Researcher: The target is the transposase putative helix-turn-helix domain-containing protein from Mycobacterium.

Target sequence: MFRLRPTARQHVALAACVDSHRELYNAALQERRDAWAHSKTGINYGDQSAQLSEIRSMRPDQAQWSFSSQQAALRRLNKAFAGFFRRVKAGRTPGYPRFKGKARFDSVQWPKDGDGARWLPDQRRVYLQGIGQVKVHLHRQVQGRVKTIQV

Starting binder: DEEINKEIDKTIEEIEKLLDKFEKLVDENSGENTKEKYKVKFVLKYVLSLFEDGEYDGHKPTEEQKKKLEESYKRYKELVEKFKKQ

Folding the sequences together gives this model.
């Protein structure tokens, strides 16, 4: 496990990154709710993930971030709905997946090293697209190959 | 400045194309197109939200651009209401 030690400027960029992924998550949640409430239509991860390229081409403020981290945000939403449906099948009456405020959405996941995020062990830094090379404080020596980065 | 205005104009043009597509799908009123209607609706809402603060990345659109964006948002809302009544 390790912690990021960003500069003040990088901290601002990280906050903007988290906010942008939260916005995407909440917009995708709204789409699923609207489709089901009004048309009984199930919108799934594949439907929403297919739209990312078009969204990024029309919103440069979203295109500055990693594509795969945005896919991970949509997968996070998909997991929330899967959990909801499992509880319904078990005969429970769970709450519908909720919109995320800043306090409830505080991390971004880069699921693939080398795609918008890259571990730089020799420099004790991690590169994050849109943020730069962020200093890392290691609690212990990293061994093996890094697959997924979460901030 | 000139680059940002060109980018805004291009975005407005793309919004208008998406509205034309959304209107065609809504007017067809086909159950087979329901997912496509939601996909286009989602992109439109997400792109239009970029201009909700009256600025584009700290830059204020021209009065003509603002008028086009307001007309697009109004058209979007009308099409959404029409879609929801189907």

Modeller: All structures and changes in binding here are computed, not measured.

Researcher: What happens with F42->N and Y46->D in the binder? F42 lies against target A27, A28, E31, Q51 and I55. Y46 touches target E23, L24, A27 and I55 and hydrogen-bonds to R59 and Q62.

Modeller: Predicted binding is much weaker, and the binder has no reliable placement. Small polar groups probably cannot replace two rings covering a partly hydrophobic surface.

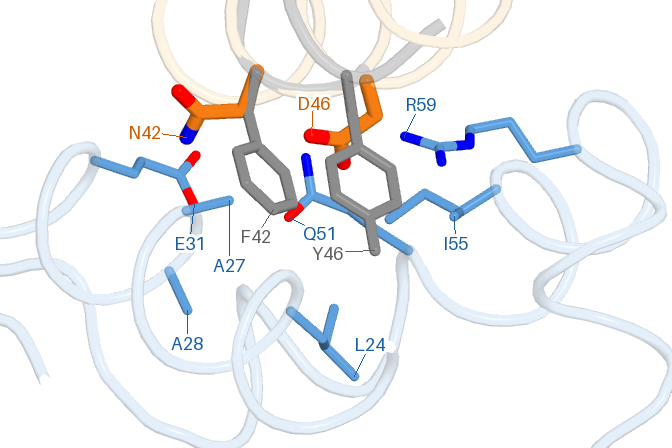
Y46->D and F42->N overlaid on the earlier pose near target L24, A27 and I55, with old side chains gray, new ones orange and target residues blue. These views use one predicted model apiece and draw its polar contacts as dashes; a bond that most other predictions lack is treated as absent in the text.

Researcher: And Y38->H with V43->A? Binder Y38 rests on target D34 and A35 and hydrogen-bonds to S39, while V43 touches target E54.

Modeller: The pair is predicted to be tolerated, with no gain, so the starting design stays. Histidine meets target A35 and H38 and keeps the S39 bond, and alanine just grazes M58. One polar ring can apparently stand in for another here.

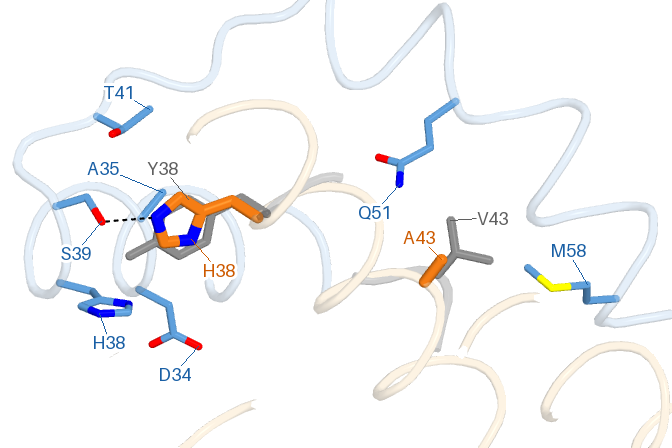
Y38->H and V43->A with target A35, H38, S39 and M58.

Researcher: What about Y38->N and F42->Q, replacing the binder's rings beside target A35 and I55?

Modeller: This is computed to be very unfavorable, leaving the binding geometry uncertain. Amides can hydrogen-bond, but likely cover too little of the surface the rings occupied.

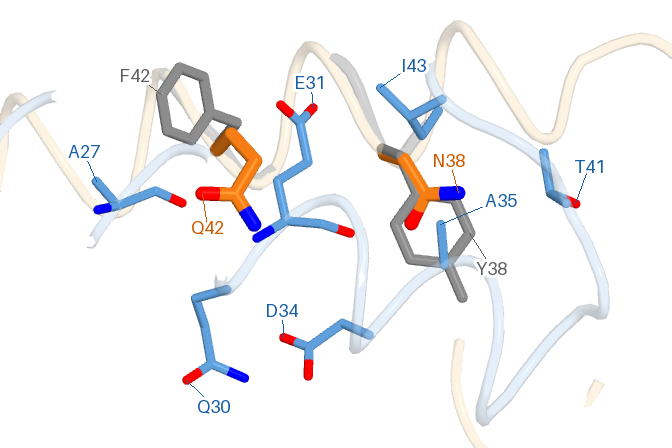
F42->Q and Y38->N overlaid on the earlier pose near target A27, E31 and A35.

Researcher: Take Y46->W with V47->M. The binder's tyrosine sits by target L24 and I55, and its valine touches M58.

Modeller: Together they are expected to hurt badly, and no dependable complex emerges. Both side chains grow, so crowding at either site is plausible.

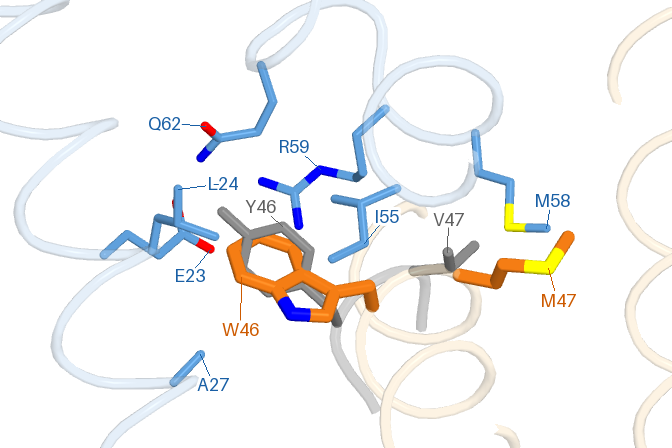
Y46->W and V47->M with target L24, I55, M58 and R59.

Researcher: How about Y46->H, in that same hollow, with F83->W? Binder F83, on the third helix, only brushes target S39.

Modeller: Predicted binding drops sharply, without a trustworthy pose. Histidine may be too small and polar for target L24 and I55, though the bulky tryptophan could also be responsible.

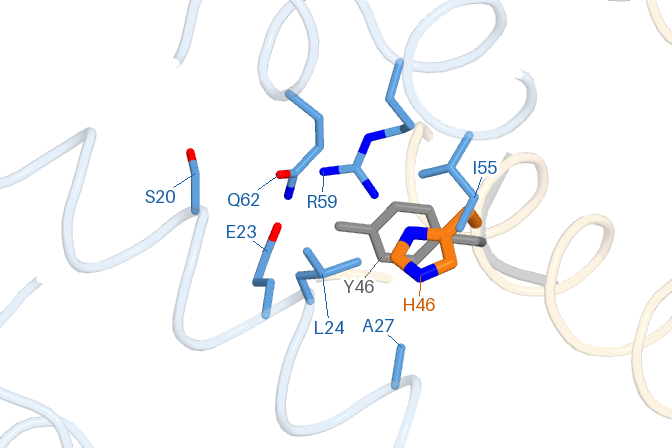
Y46->H with target L24, A27, I55 and R59.

Researcher: Consider Y38->T and K84->L. Binder Y38 bonds to target S39, and K84 leans on target H38.

Modeller: These are predicted to be very damaging, and where the binder sits becomes unclear. Threonine has a hydroxyl but probably lacks tyrosine's reach. The leucine's share is unknown.

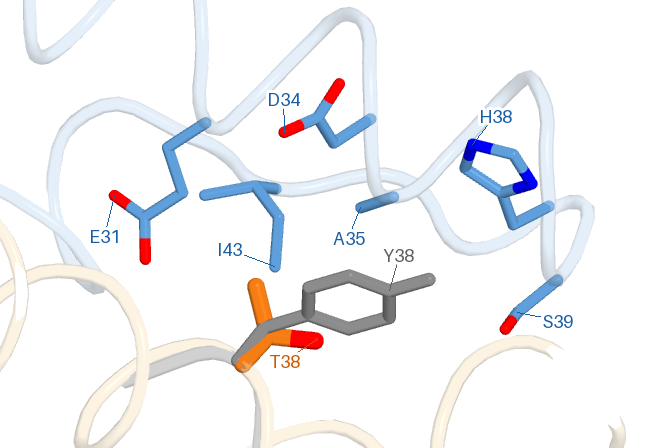
Y38->T overlaid on the earlier pose near target D34, A35 and S39.

Researcher: What do I15->R and L50->M do? Binder I15 skims target M58, and L50 lies along R59.

Modeller: Predicted binding is essentially unchanged, and neither is kept. Arginine hydrogen-bonds to the target's M58 backbone, and methionine still lies along R59. Binder E7 and T11 gain contact with target P60 while K84 leaves H38, so gains and losses may cancel.

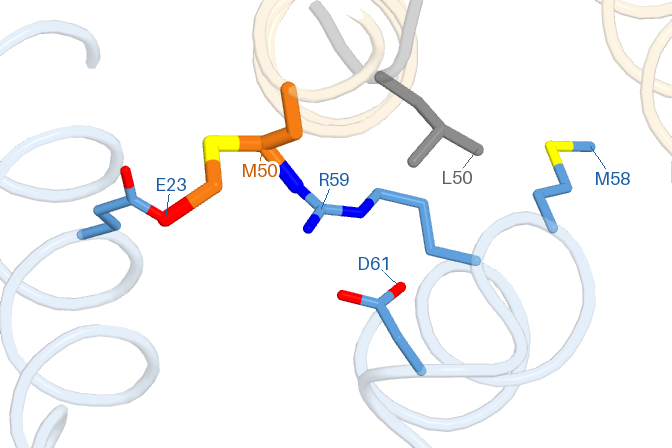
L50->M with target M58, R59 and D61.

Researcher: And Y38->E with F42->L, where the binder's rings meet target D34 and I55 respectively?

Modeller: The mutant is computed to be strongly unfavorable, with no clear docking arrangement. Glutamate would bring negative charge near target E31 and D34, which could explain it. Leucine cannot be judged separately.

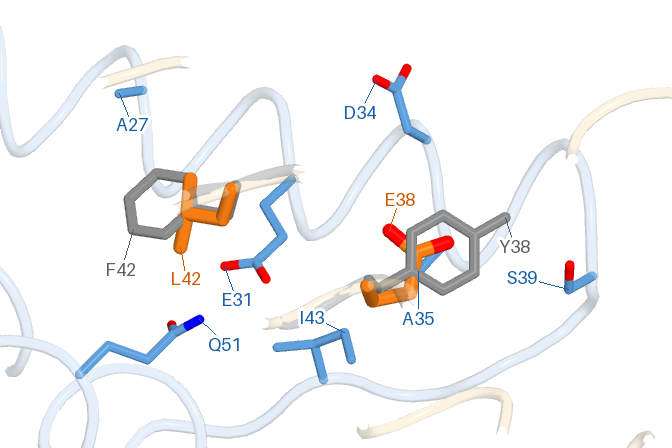
F42->L and Y38->E overlaid on the earlier pose near target A27, E31 and D34.

Researcher: On the binder's first helix, what about T11->I and L18->V? T11 grazes target M58, and L18 rests against it.

Modeller: Predicted binding is stronger, making this the best design so far. Valine keeps the M58 contact, and isoleucine lightly touches M58 and P60. Binder Y38 also reaches target E31, and K41 forms a salt bridge with it. A better hydrophobic fit around M58 is possible, but neither mutation can take sole credit.

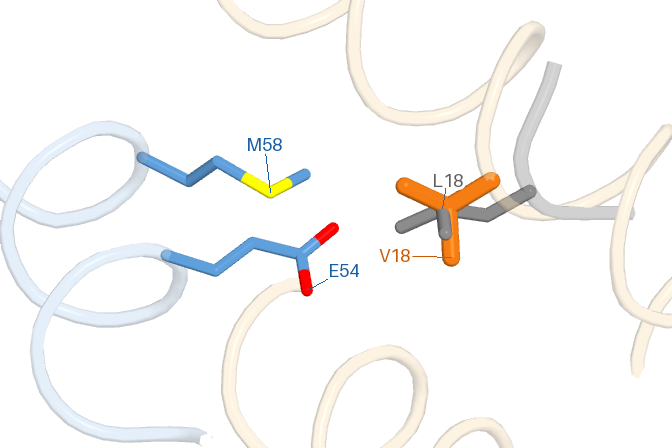
L18->V with target E54 and M58.

Researcher: From there, what about K41->Y and Y46->E? Binder K41 forms salt bridges with target E31 and D34, and Y46 covers L24 and I55.

Modeller: Expect this to hurt greatly, as the prediction offers no credible placement. The salt bridges become impossible, and a carboxylate would face hydrophobic residues and target E23, probably a poor match.

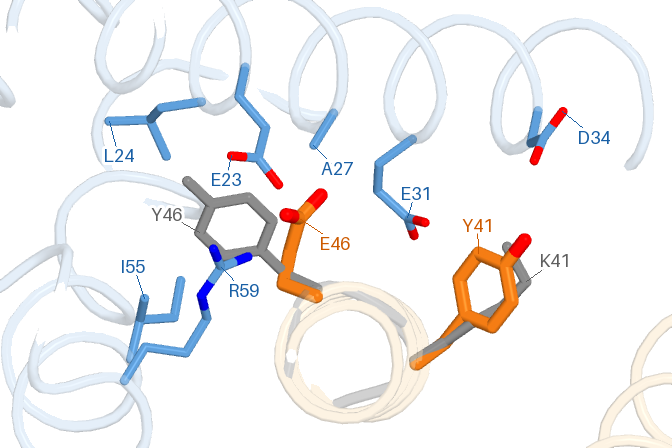
Y46->E and K41->Y overlaid on the earlier pose near target E23, L24, E31 and D34.

Researcher: Suppose the mutations are V18->Y and K41->M, at the binder's contacts with target M58 and with the E31 and D34 pair.

Modeller: Predicted binding holds about level, so the best design so far stands. Tyrosine touches target M58 and hydrogen-bonds to E54, while methionine finds no lasting partner. Either the salt bridges matter little or the new contacts offset their loss.

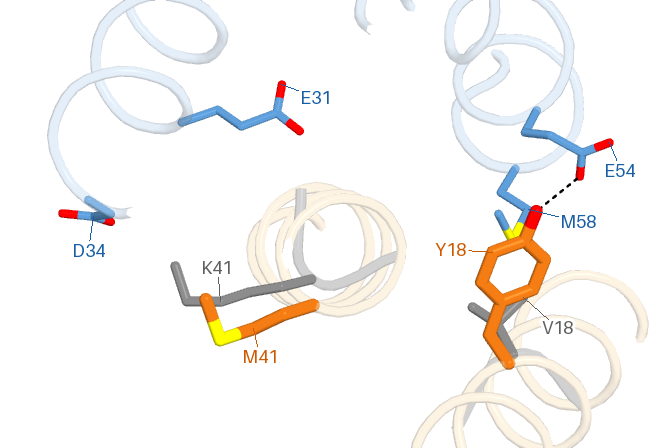
V18->Y and K41->M with target E31, D34, E54 and M58.

Researcher: How do Y38->M and V47->Y fare? Binder Y38 touches target E31, A35 and S39, and V47 touches M58.

Modeller: They are predicted to be highly damaging, and the complex is poorly defined. Methionine lacks the ring and its hydrogen-bonding hydroxyl, and tyrosine may be too large for the valine's place.

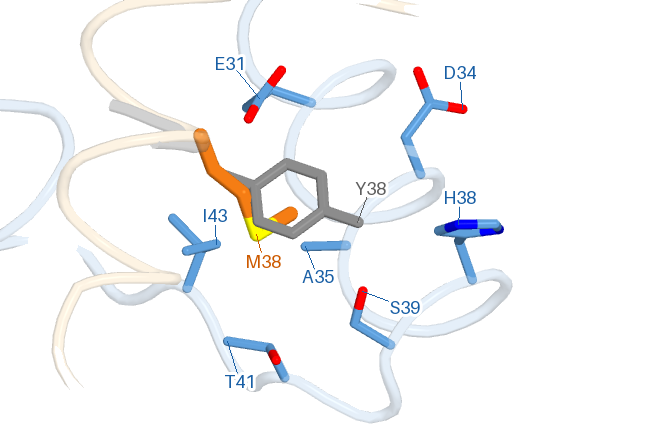
Y38->M overlaid on the earlier pose near target E31, A35 and S39.

Researcher: What about K35->L with S49->F? Binder K35 touches target T41, bonds to the G42 backbone and forms a salt bridge with D47. S49 hydrogen-bonds to target R59.

Modeller: Predicted binding is weaker. Leucine touches only target D47, and phenylalanine meets E23. Losing the polar bonds likely costs more than these contacts return, even though binder K39 now pairs with D47.

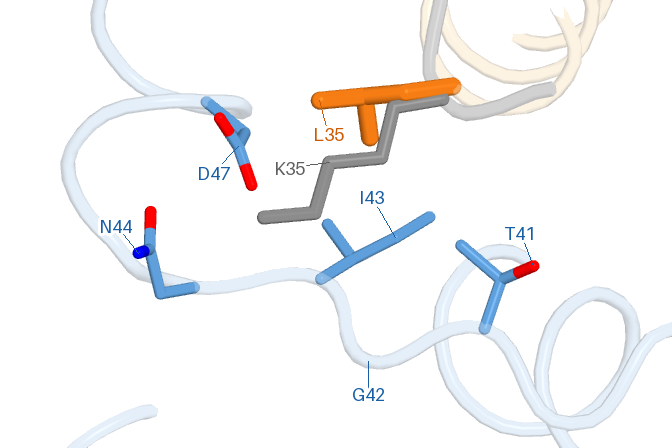
K35->L with target T41, G42 and D47.

Researcher: And E7->L with V18->A? Binder E7 is just within reach of target P60, and V18 contacts M58.

Modeller: That combination is computed to be unfavorable. Leucine settles against target P60, but alanine makes no steady contact. Losing cover over M58 may outweigh the gain.

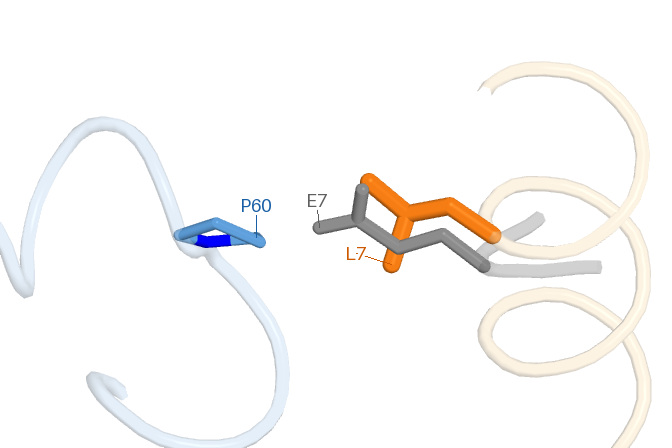
E7->L with target P60.

Researcher: Take V43->T and Y46->F. Binder V43 touches target Q51 and E54, and Y46 fills its hollow and hydrogen-bonds to R59 and Q62.

Modeller: Predicted binding is much stronger, and both enter the best design so far. Threonine hydrogen-bonds to target Q51 and touches E54 and I55. Phenylalanine keeps the tyrosine's neighbors and backbone bond to R59, losing only the Q62 hydrogen bond. In effect, one hydroxyl leaves a partly hydrophobic site and another appears beside a polar partner. Either change could drive the gain.

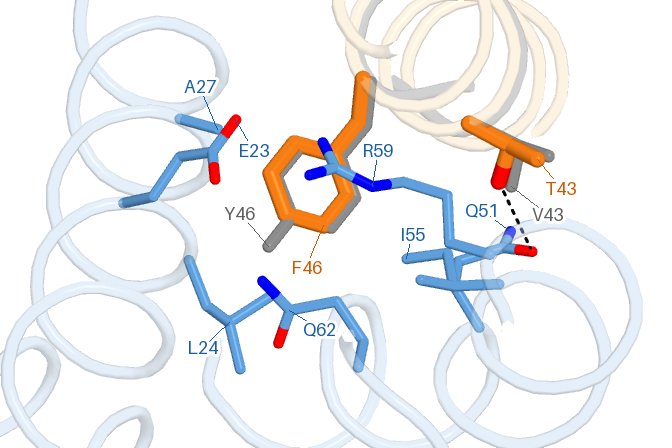
Y46->F and V43->T with target L24, Q51, I55 and Q62.

Researcher: What do V18->L and V47->I do? Both binder valines touch target M58.

Modeller: They are expected to hurt substantially. Both replacements still touch M58, while binder K39 loses target D47 and T43 loses I55. The added bulk may shift the helices, but the contacts don't explain so large a drop.

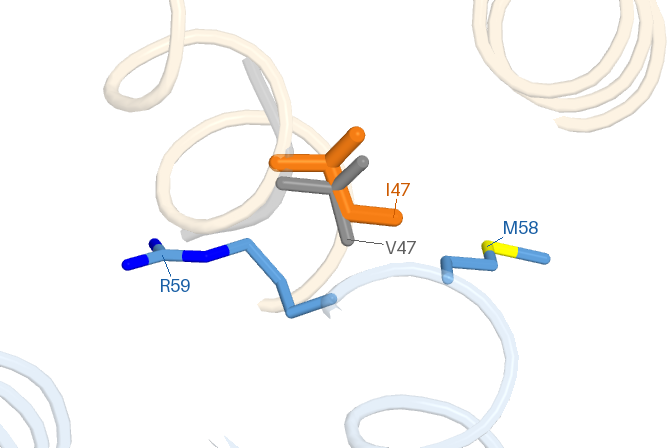
V47->I with target M58 and R59.

Researcher: How about Y38->E with F46->D? Binder Y38 spans target E31, D34, A35, S39 and I43, and F46 lies by E23, L24 and I55.

Modeller: Predicted binding is far weaker, with no convincing pose. Each ring gives way to an acid near target acids, so repulsion probably compounds the lost packing.

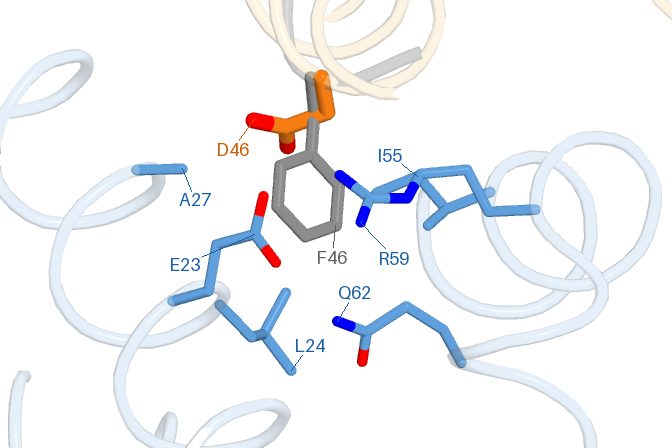
Y38->E and F46->D overlaid on the earlier pose near target E23, L24, E31 and D34.

Researcher: And K39->G with F42->M? Binder K39 touches target D47 and Q51, and F42 touches A27, A28, E31, Q51 and I55.

Modeller: The pair is predicted to be advantageous and joins the best design so far. The glycine's backbone hydrogen-bonds to target E31 and Q51, and methionine keeps A27, E31 and I55. Glycine usually destabilizes a helix, but here it and the flexible methionine may allow a closer approach.

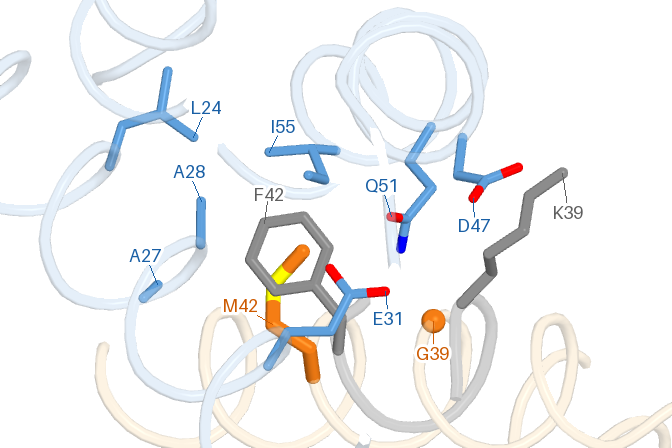
F42->M and K39->G with target A27, E31, Q51 and I55.

Researcher: What about Y38->N with M42->F? Binder Y38 touches target D34 and A35 and bonds to S39, while M42 meets A27, E31 and I55.

Modeller: This is computed to be very unfavorable. Asparagine touches only target A35. Phenylalanine regains A28 and Q51, but binder G39 loses both backbone bonds. Those losses and the missing S39 bond likely contribute, though the two mutations cannot be separated.

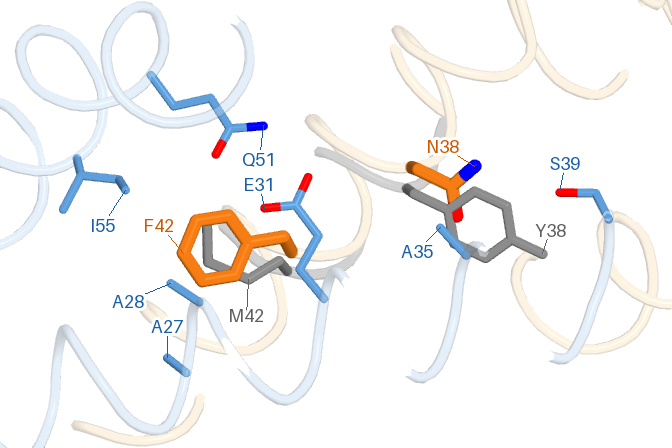
M42->F and Y38->N with target A27, E31, A35 and S39.

Researcher: Which design comes out best overall?

Modeller: The one carrying T11->I, L18->V, K39->G, F42->M, V43->T and Y46->F. Its predicted binding is much stronger than the starting design's, and its interface is modelled with confidence.

Final binder: DEEINKEIDKIIEEIEKVLDKFEKLVDENSGENTKEKYGVKMTLKFVLSLFEDGEYDGHKPTEEQKKKLEESYKRYKELVEKFKKQ

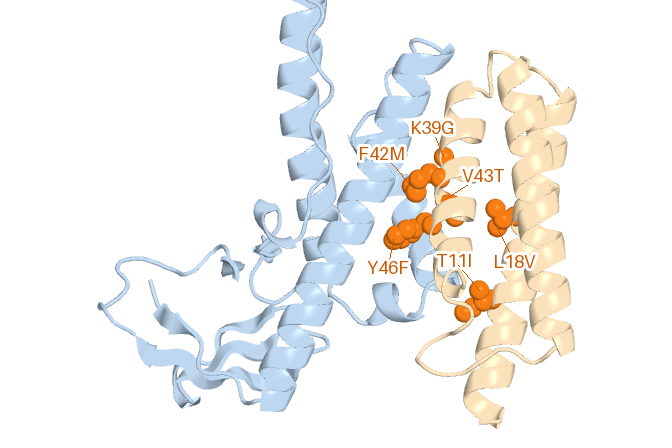
The whole final complex, with the target pale blue, the binder pale orange and the side chains that differ from the start as orange spheres.

Researcher: What does this target want from a binder?

Modeller: The predictions favor an interface carried by the binder's second helix, though paired mutations make each preference an inference. Position 46 suits a six-membered ring, with phenylalanine in the best design, against target L24, A27 and I55. Position 38 suits a hydrogen-bonding ring, tyrosine or histidine, beside target A35 and S39.

Between them, the favored combination is glycine at 39, methionine at 42 and threonine at 43, which pairs contact at target I55 with hydrogen bonds to E31 and Q51. Binder K35 and S49 supply polar links to target D47 and R59. Around target M58 and P60, the predictions favor valines at binder 18 and 47 and isoleucine at 11.

They argue against acids at binder 38 or 46, losing either ring, histidine or tryptophan at 46, amides at 42, alanine at 18 and anything larger than valine at 47.